Scientist: The target is an NAD(P)-binding domain-containing protein from a eukaryote.

Target sequence: MSNNRSALFLGATGAVGKALLIDLLKSGNYKTITTIGRREFEYNGPNKEALIQKVVSFEKLDDHKEAFTGSYDTVFCTLGTTRADAGSVENFVKIDKDYVINAAKLIRQQNPSEDLHFLYCSSAGANPKSSFLYMKTKGEIEQELTEIGFNKVTIFRPGVLKADRVRYNFRYIELLFVLFVNLIDYVIPRKAIVHVDVVGRAMRKVATEEVEFEDYEITLADNGTLIETANHKKIHEIAS

Starting minibinder sequence: SRIEELHNEFFDADPEEKERIMAEALEEAINSDDIADHVAFLDFLYVLFQSDNDDDIDFALDALISFAAHFQ

Modelled complex:
Amino acid sequence: MSNNRSALFLGATGAVGKALLIDLLKSGNYKTITTIGRREFEYNGPNKEALIQKVVSFEKLDDHKEAFTGSYDTVFCTLGTTRADAGSVENFVKIDKDYVINAAKLIRQQNPSEDLHFLYCSSAGANPKSSFLYMKTKGEIEQELTEIGFNKVTIFRPGVLKADRVRYNFRYIELLFVLFVNLIDYVIPRKAIVHVDVVGRAMRKVATEEVEFEDYEITLADNGTLIETANHKKIHEIAS
Amino acid sequence: SRIEELHNEFFDADPEEKERIMAEALEEAINSDDIADHVAFLDFLYVLFQSDNDDDIDFALDALISFAAHFQ
């Protein structure tokens, strides 16, 4: 069936985001996919004509309201912290939280009549009370997303992400990390590690297929938002 | 090293202190340019992944995910 659906996409240049975007474009489930980012990126794969790229300043989102306005039914968000470019790690992680939450609020504000499904790539261990800054930040984002008023929020909590491609300026620490992940994979397979392609496929399937969640994976918020949570094991099940 | 000291302190700590020790070891590792510190941190995690205590494994997993997110 030709699909007239339109999706908004945040975080397309990250590891999970790239995998998800490619999977979405290959599948053809959406007539258009509009990416919101800081810079344009090159894409020469299948269904290129469905891809619309919009460049915004996340510091001045109110200047870009038109970019967030459309007949979207789906928002994919794979924004996350990957570097400490702006000083301290603490400051960098907090800024990424603000980017996610401010964009999500603007999306709801600019599309007040739409049934919106927000799919967020969080992390295993996400907890607003965590001593780990990354886990605390992810947990706070999860809580705040459920308060915005989307019709449905699906939270994905993958474990350690594995990708096929190393970065352009390969560093010894990236090699050390890859070797370590392979070591623990032999000891505790699938317990801690998930490929970014698997996460991307799970996010697409939840957005585009009839995926069943167990009662303990579902919460109905007081504001009427339906919340689904896919832990690491559920992600593998969905994607299989 | 400081990470090795934290590793040794971990086993006598209660669960709340264990989480704090892991978070401190993570901060030490991500702020270091010394491969010896990175290896010590990963060795600490490797030991915990073999623990019979699920809380220890979960702390190590949280630390590993946070470490990976910092370095991509």
């Amino acid at each position: 069936m030709s699909n007239n659906r339109s999706a908004l996409f945040l975080g397309a240049t990250g590891a999970v985001g790239k995998a998800l975007l490619i999977d979405l474009l290959k599948s053809g489930n959406y007539k258009t996919i509009t990416t919101i980012g800081r810079r344009e990126f090159e894409y020469n794969g299948p269904n290129k004509e469905a891809l619309i790229q919009k460049v915004v300043s996340f510091e001045k989102l109110d200047d870009h309201k038109e970019a967030f306005t459309g007949s979207y039914d789906t928002v994919f968000c794979t924004l996350g912290t990957t570097r400490a470019d702006a000083g301290s790690v603490e400051n960098f992680v907090k800024i990424d939280k603000d980017y996610v939450i401010n964009a999500a609020k603007l999306i709801r504000q600019q599309n007040p009549s739409e049934d919106l499904h927000f799919l967020y790539c969080s992390s295993a261990g996400a907890n607003p009370k965590s001593s780990f800054l990354y886990m605390k930040t992810k947990g706070e984002i999860e809580q705040e997303l459920t308060e915005i008023g989307f019709n449905k929020v699906t939270i994905f909590r993958p474990g350690v992400l594995k990708a096929d491609r190393v970065r352009y300026n390969f560093r010894y620490i990236e090699l050390l990390f890859v070797l370590f992940v392979n070591l623990i994979d032999y000891v505790i397979p699938r317990k801690a590690i998930v490929h970014v392609d698997v996460v991307g496929r799970a996010m697409r399937k939840v957005a585009t297929e009839e995926v069943e969640f167990e009662d303990y994976e579902i919460t109905l918020a007081d504001n009427g938002t339906l919340i689904e949570t896919a832990n690491h094991k559920k992600i593998h099940e969905i994607a299989s | 090293s400081r990470i090795e000291e934290l590793h040794n302190e971990f086993f006598d700590a209660d669960p709340e202190e264990k989480e704090r020790i892991m978070a401190e070891a993570l901060e030490e590792a991500i702020n270091s340019d010394d491969i010896a510190d990175h290896v010590a941190f990963l060795d600490f995690l490797y030991v915990l992944f073999q623990s019979d205590n699920d809380d220890d494994i979960d702390f190590a997993l949280d630390a590993l995910i946070s470490f990976a997110a910092h370095f991509q």

Colleague: Every structure and binding outcome here comes from computational prediction rather than measurement.

Scientist: The binder's F71 rests against the target's I173. Were the binder to carry F71T, how would it fare against the starting design?

Colleague: Likely on par, so the starting design remains the current lead. Threonine still reaches I173, which suggests the ring is dispensable.

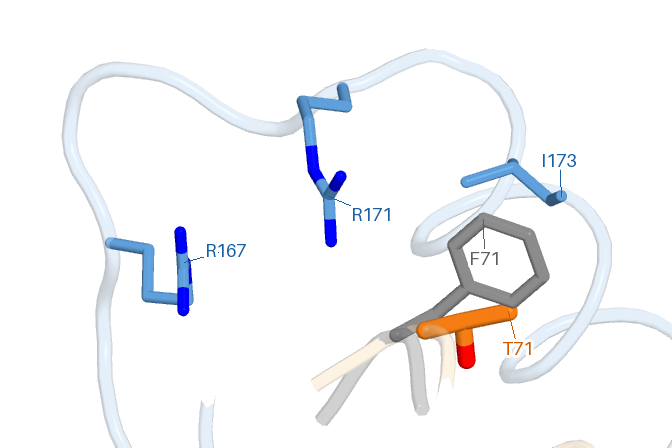
F71T is shown with the old side chain in gray, the new one in orange, and target residues R167, R171 and I173 in blue. In every panel, a dashed line is a polar contact in that particular model; the text goes by what most predictions agree on, which may be fewer bonds.

Scientist: In binder helix 4, I65 nestles among the target's A124, Y134, M135, G159 and V160, and F67 meets its I173 and F177. The binder's Q72 grazes target T82 and R83. Would I65P, F67L and Q72F together change binding?

Colleague: Yes, predicted binding is far weaker, with no reliable placement on the target. Proline may disrupt the helix, though the replacements can't be judged separately.

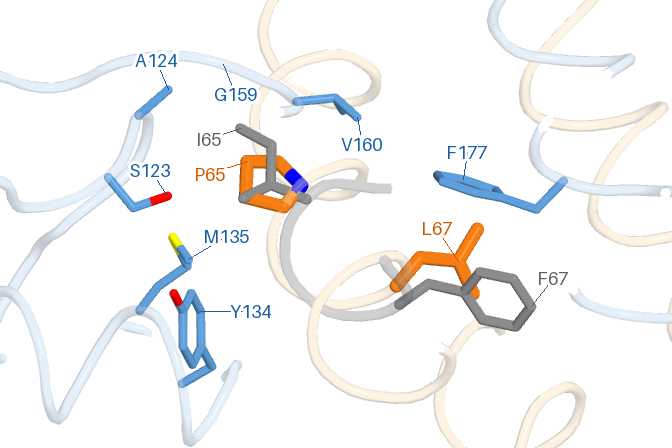
I65P and F67L are shown with target residues including A124, Y134, M135, V160 and F177.

Scientist: Binder E19 hydrogen-bonds to target S131, and binder H38 to target Y172. Would I regret ordering E19S and H38I, with I65T in that same nonpolar pocket?

Colleague: Probably; binding is expected to get much worse. Again there is no trustworthy arrangement to inspect. Lost hydrogen bonds or a smaller, more polar residue at 65 could each contribute.

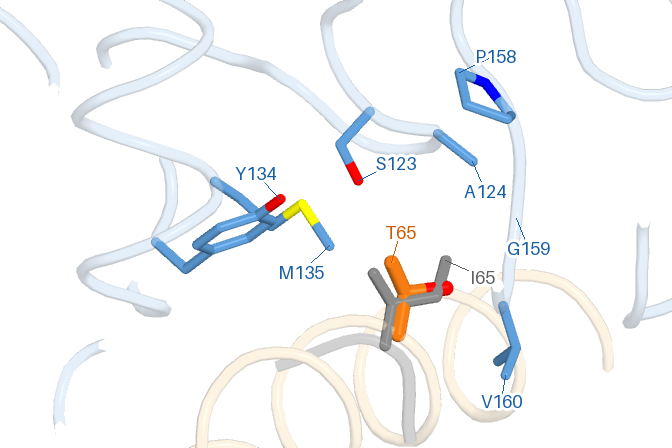
I65T is shown with target residues including A124, Y134, M135, G159 and V160.

Scientist: Binder F59 only brushes target F132. True or false: F59K would favor binding.

Colleague: False; it is predicted to disfavor binding. Lysine also just brushes F132, while binder A23 loses target S131 and binder E19 loses its bond to the S131 backbone. The charge may unsettle that neighborhood.

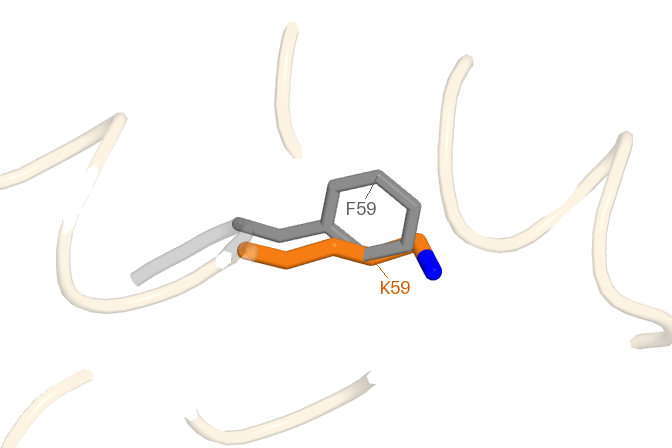
F59K is shown with no target residue near enough to draw.

Scientist: L42, in binder helix 3, lies against target L176 and F180. Binder N31 has no stable contact, and Q72 only a glancing one. How would a mutant with N31R, L42F and Q72S fare?

Colleague: Likely better, and it becomes the current lead. F42 keeps both partners and adds target F177, while R31 and S72 make no lasting contact. The ring plausibly fills this hydrophobic patch better, but this mutant doesn't isolate it.

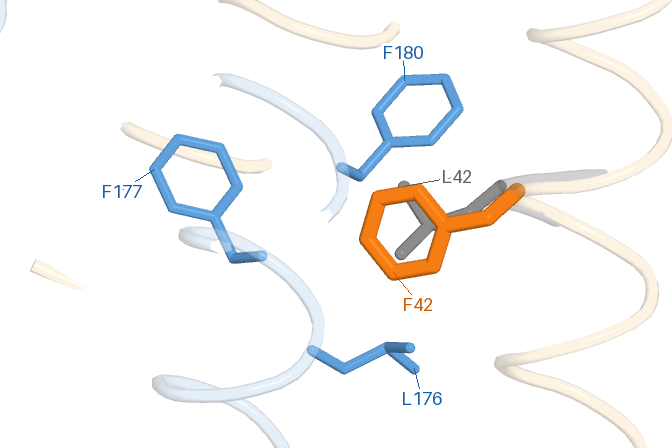
L42F is shown with target L176, F177 and F180.

Scientist: H70, in binder helix 4, skims target R83. Would H70Y bind any differently from the current lead?

Colleague: Yes, more strongly in the prediction, so it is carried forward. Tyrosine reaches target A84 and V89, probably because its larger ring covers surface that histidine leaves open.

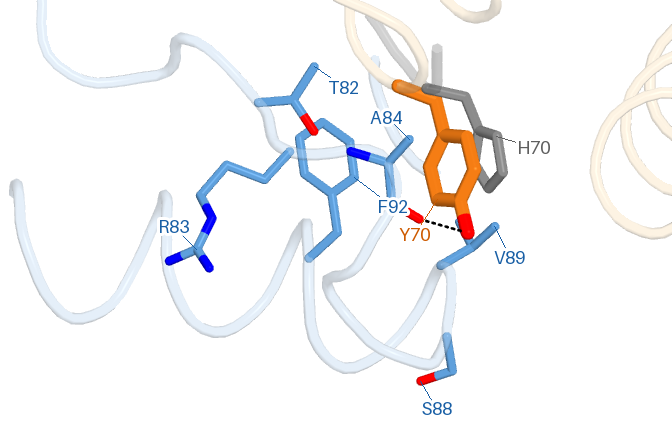
H70Y is shown with target residues including R83, A84, V89 and F92.

Scientist: On the same helix, A68 touches target F177. Is A68Q something I'd regret ordering?

Colleague: No, it improves predicted binding and joins the current lead. Glutamine keeps F177, leans on target L161 and hydrogen-bonds to its backbone. The longer side chain seems to bring an amide to a polar partner beside the hydrophobic surface.

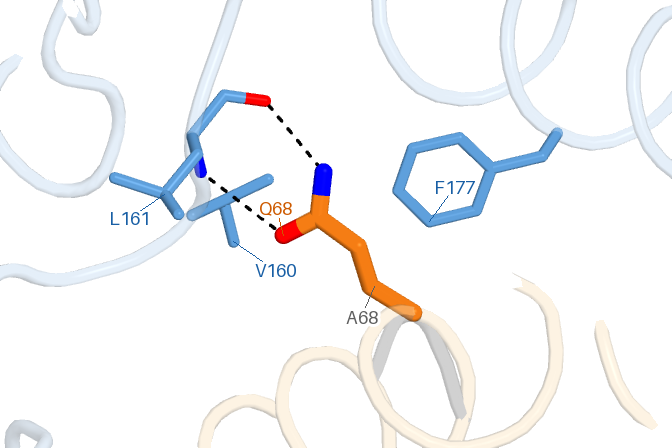
A68Q is shown with target V160, L161 and F177.

Scientist: Binder F42 sits against target L176, F177 and F180. True or false: F42M would favor binding.

Colleague: False; modelled binding weakens, so F42 stays. Methionine touches the same residues, so the partners alone don't explain it. A rigid aromatic ring may fit the target's phenylalanines better than a flexible chain.

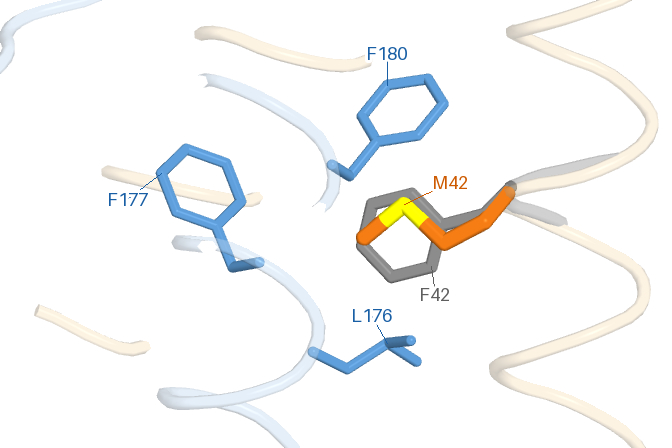
F42M is shown with target L176, F177 and F180.

Scientist: Back to binder F59, at the fringe of target F132. How would F59V fare?

Colleague: Likely on par with the current lead, which keeps F59. Valine makes fuller contact with F132 to no evident benefit. Given the lysine result, the position seems to care more about nonpolar character than size.

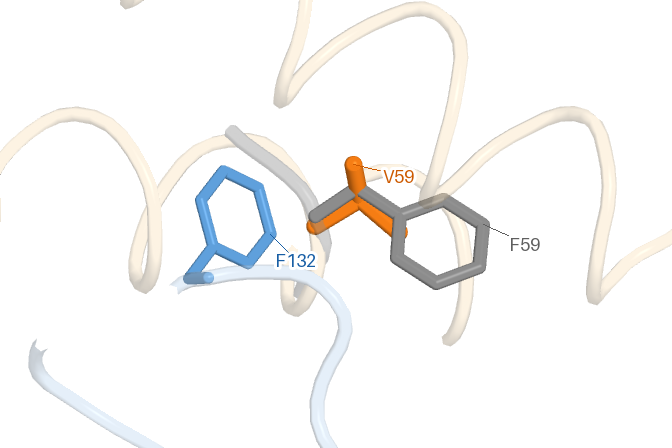
F59V is shown with target F132.

Scientist: Binder L64 contacts target V160, F177 and F180, binder L45 also meets F180, and binder E27 has no regular partner. Would E27D, L45F and L64N change binding?

Colleague: Yes, it is computed to be far weaker, despite a new salt bridge from binder R31 to target E90. N64 loses V160 and F177, while F45 keeps F180 and D27 stays unengaged. A polar amide in this hydrophobic patch is the main suspect, though it isn't tested alone.

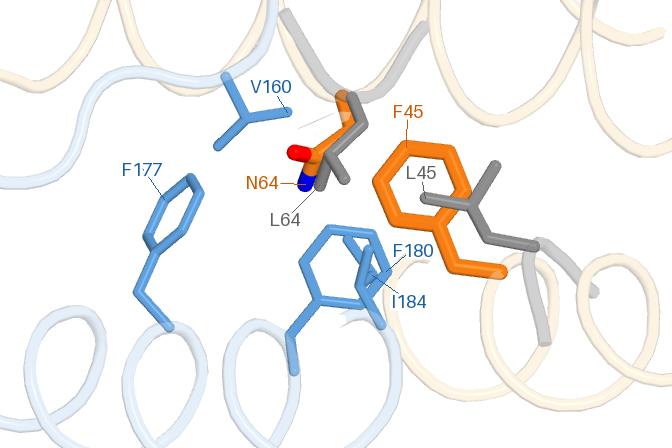
L64N and L45F are shown with target V160, F177, F180 and I184.

Scientist: D34, in a binder loop, has only slight contact with target Y172. Would I regret ordering D34A?

Colleague: Not really; predicted binding is about unchanged, and the current lead stands. Alanine is just as peripheral, so the charge appears to contribute little.

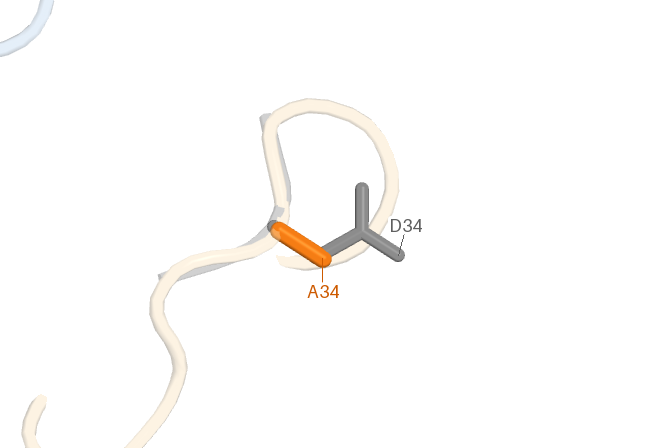
D34A is shown with no target residue close enough to include.

Scientist: E19, in binder helix 2, hydrogen-bonds to target S131 and lies against S131 and F132. True or false: E19T would favor binding.

Colleague: False; it is expected to disfavor binding greatly. Threonine hardly reaches S131, the hydrogen bond goes, and binder M22 and A23 lose their hold on this target loop. Glutamate may anchor the helix there.

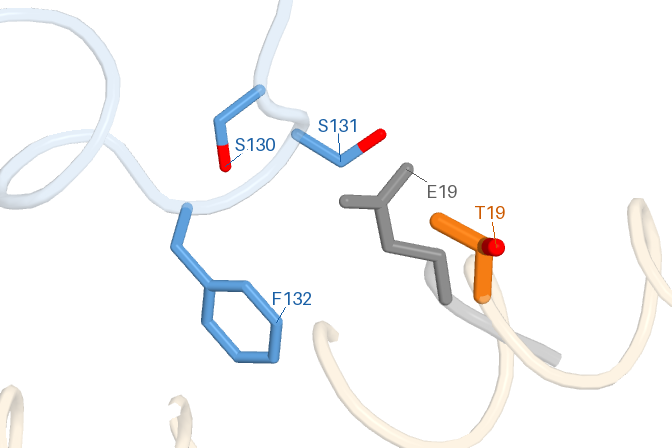
E19T is shown with target S130, S131 and F132.

Scientist: Binder H38 bonds to target Y172 and also touches its I173. How would H38R fare together with E19G at the S131 contact?

Colleague: Likely worse than the current lead. Arginine preserves histidine's contacts, whereas glycine gives up the S131 bond. That points toward E19G, but binder D33 also loses a backbone hydrogen bond to Y172, so H38R may share the blame.

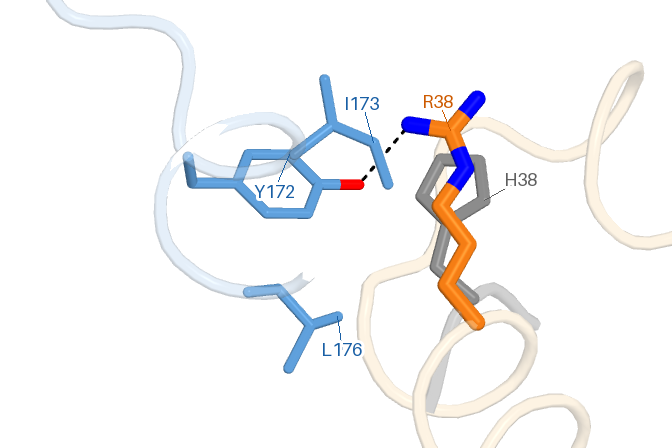
H38R is shown with target Y172, I173 and L176.

Scientist: Would E19K alone, replacing that partner of target S131 and F132, change binding?

Colleague: Yes, predicted binding is much weaker. Lysine makes only fleeting contact with S131, and binder A23 loses both S131 and F132. Length alone seems insufficient; the loop probably suits glutamate's hydrogen-bond-accepting carboxylate.

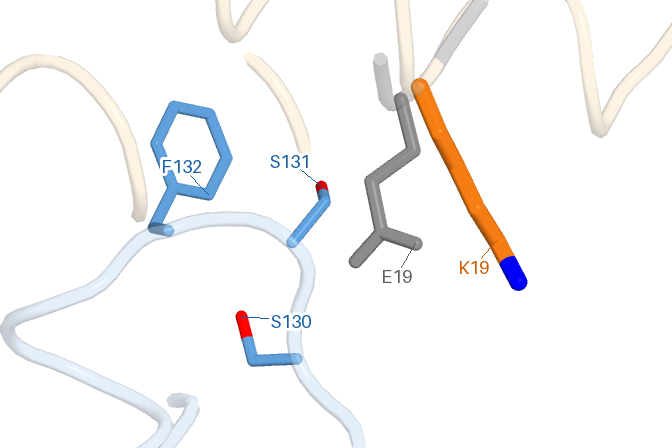
E19K is shown with target S130, S131 and F132.

Scientist: Binder I30 touches target V89, and binder A63 sits against target F132. Is I30V with A63D a mutant I'd regret ordering?

Colleague: Probably; modelled binding gets far worse. The shorter V30 loses V89, and D63 puts a charge against the F132 ring. Either could be costly, and a new salt bridge from binder D54 to target K191 doesn't compensate.

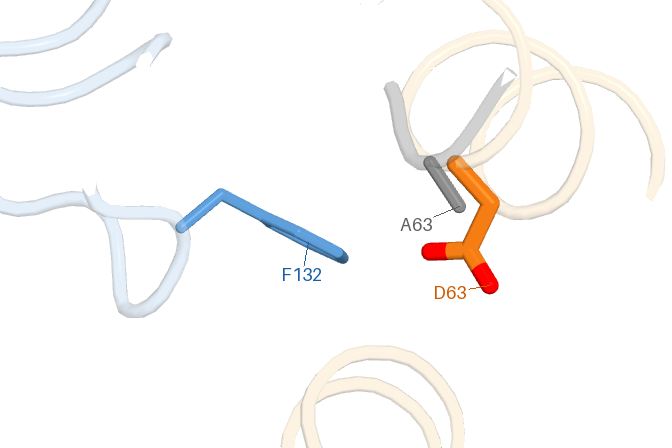
A63D is shown with target F132.

Scientist: Binder Y46 lies on target F180 and L183, while binder I57 has no consistent contact. True or false: Y46S with I57E would favor binding.

Colleague: False; predicted binding is essentially unaffected, and neither is kept. Serine retains only a trace of the F180 contact, while E57 forms a salt bridge with target K191. The loss and gain may cancel, or both may matter little.

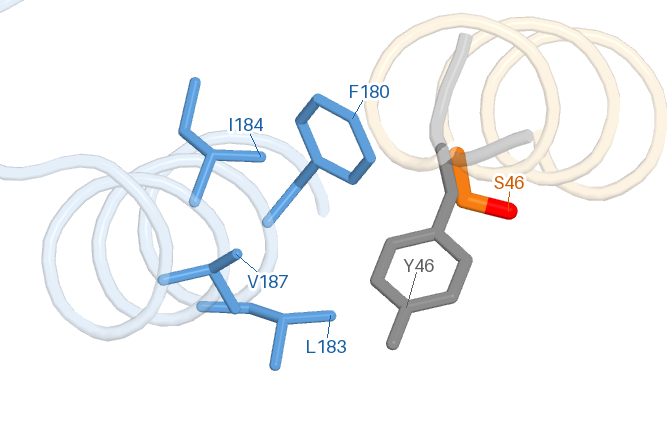
Y46S is shown with target F180, L183, I184 and V187.

Scientist: Binder D62 rests against target F132 and M135, and binder F71 against target I173. Were the current lead to carry D62N and F71T, how would it fare?

Colleague: Likely better, and both are kept. N62 holds the same partners, and T71 makes a backbone hydrogen bond with target R171. Binder E19 gains a bond to target S130, and binder Y70 one to the backbone of target Y134. A neutral amide may suit F132 and M135 better than a charge. F71T alone makes little difference in the starting design, which hints at D62N, but the background has changed.

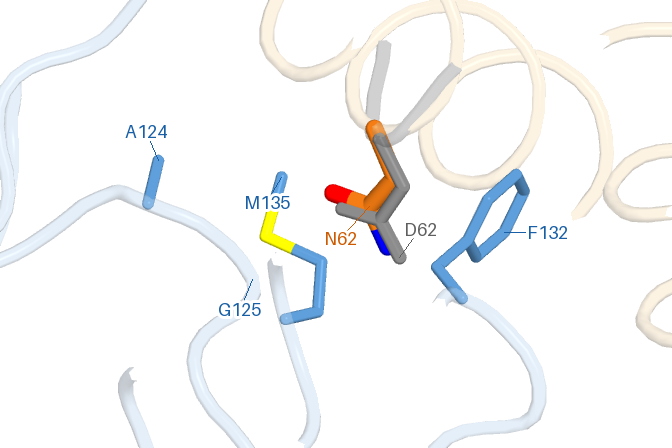
D62N is shown with target A124, G125, F132 and M135.

Scientist: Which design is best overall?

Colleague: That one, carrying N31R, L42F, D62N, A68Q, H70Y, F71T and Q72S. It is predicted to bind far better than the start, with a confidently modelled interface.

Its sequence is: SRIEELHNEFFDADPEEKERIMAEALEEAIRSDDIADHVAFFDFLYVLFQSDNDDDIDFALNALISFQAYTS

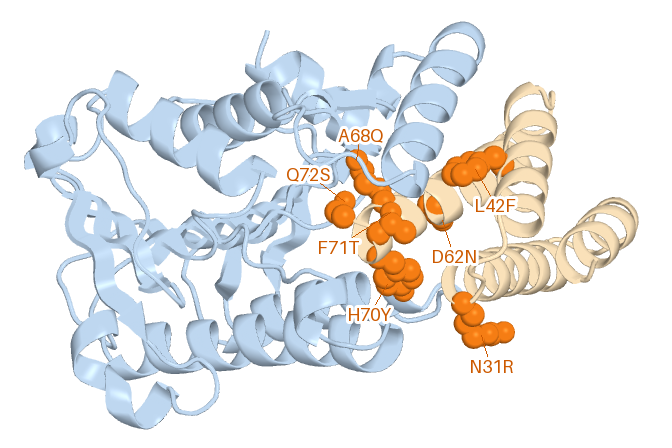
The final complex is shown with the target in pale blue, the binder in pale orange, and side chains that differ from the start as orange spheres.

Scientist: So what does this target want from a binder?

Colleague: The predictions favor a hydrophobic center bordered by hydrogen bonds. Against target F177 and F180, they favor an aromatic ring at binder position 42 and, apparently, leucine at 64. Binder I65 fills the pocket by target M135 and V160, although the evidence for 64 and 65 comes from combined replacements. The target loop from S130 to F132 prefers glutamate at binder position 19, and seemingly uncharged residues at 59, 62 and 63. Glutamine at 68 reaches the backbone of target L161, and tyrosine at 70 covers target V89, F92, V93 and Y134.

Binder positions 34 and 71 tolerate smaller residues. The predictions argue against replacing E19, putting proline in helix 4, making 64 or 65 polar, placing charge beside target F132, or relying on a peripheral salt bridge to rescue a damaged center.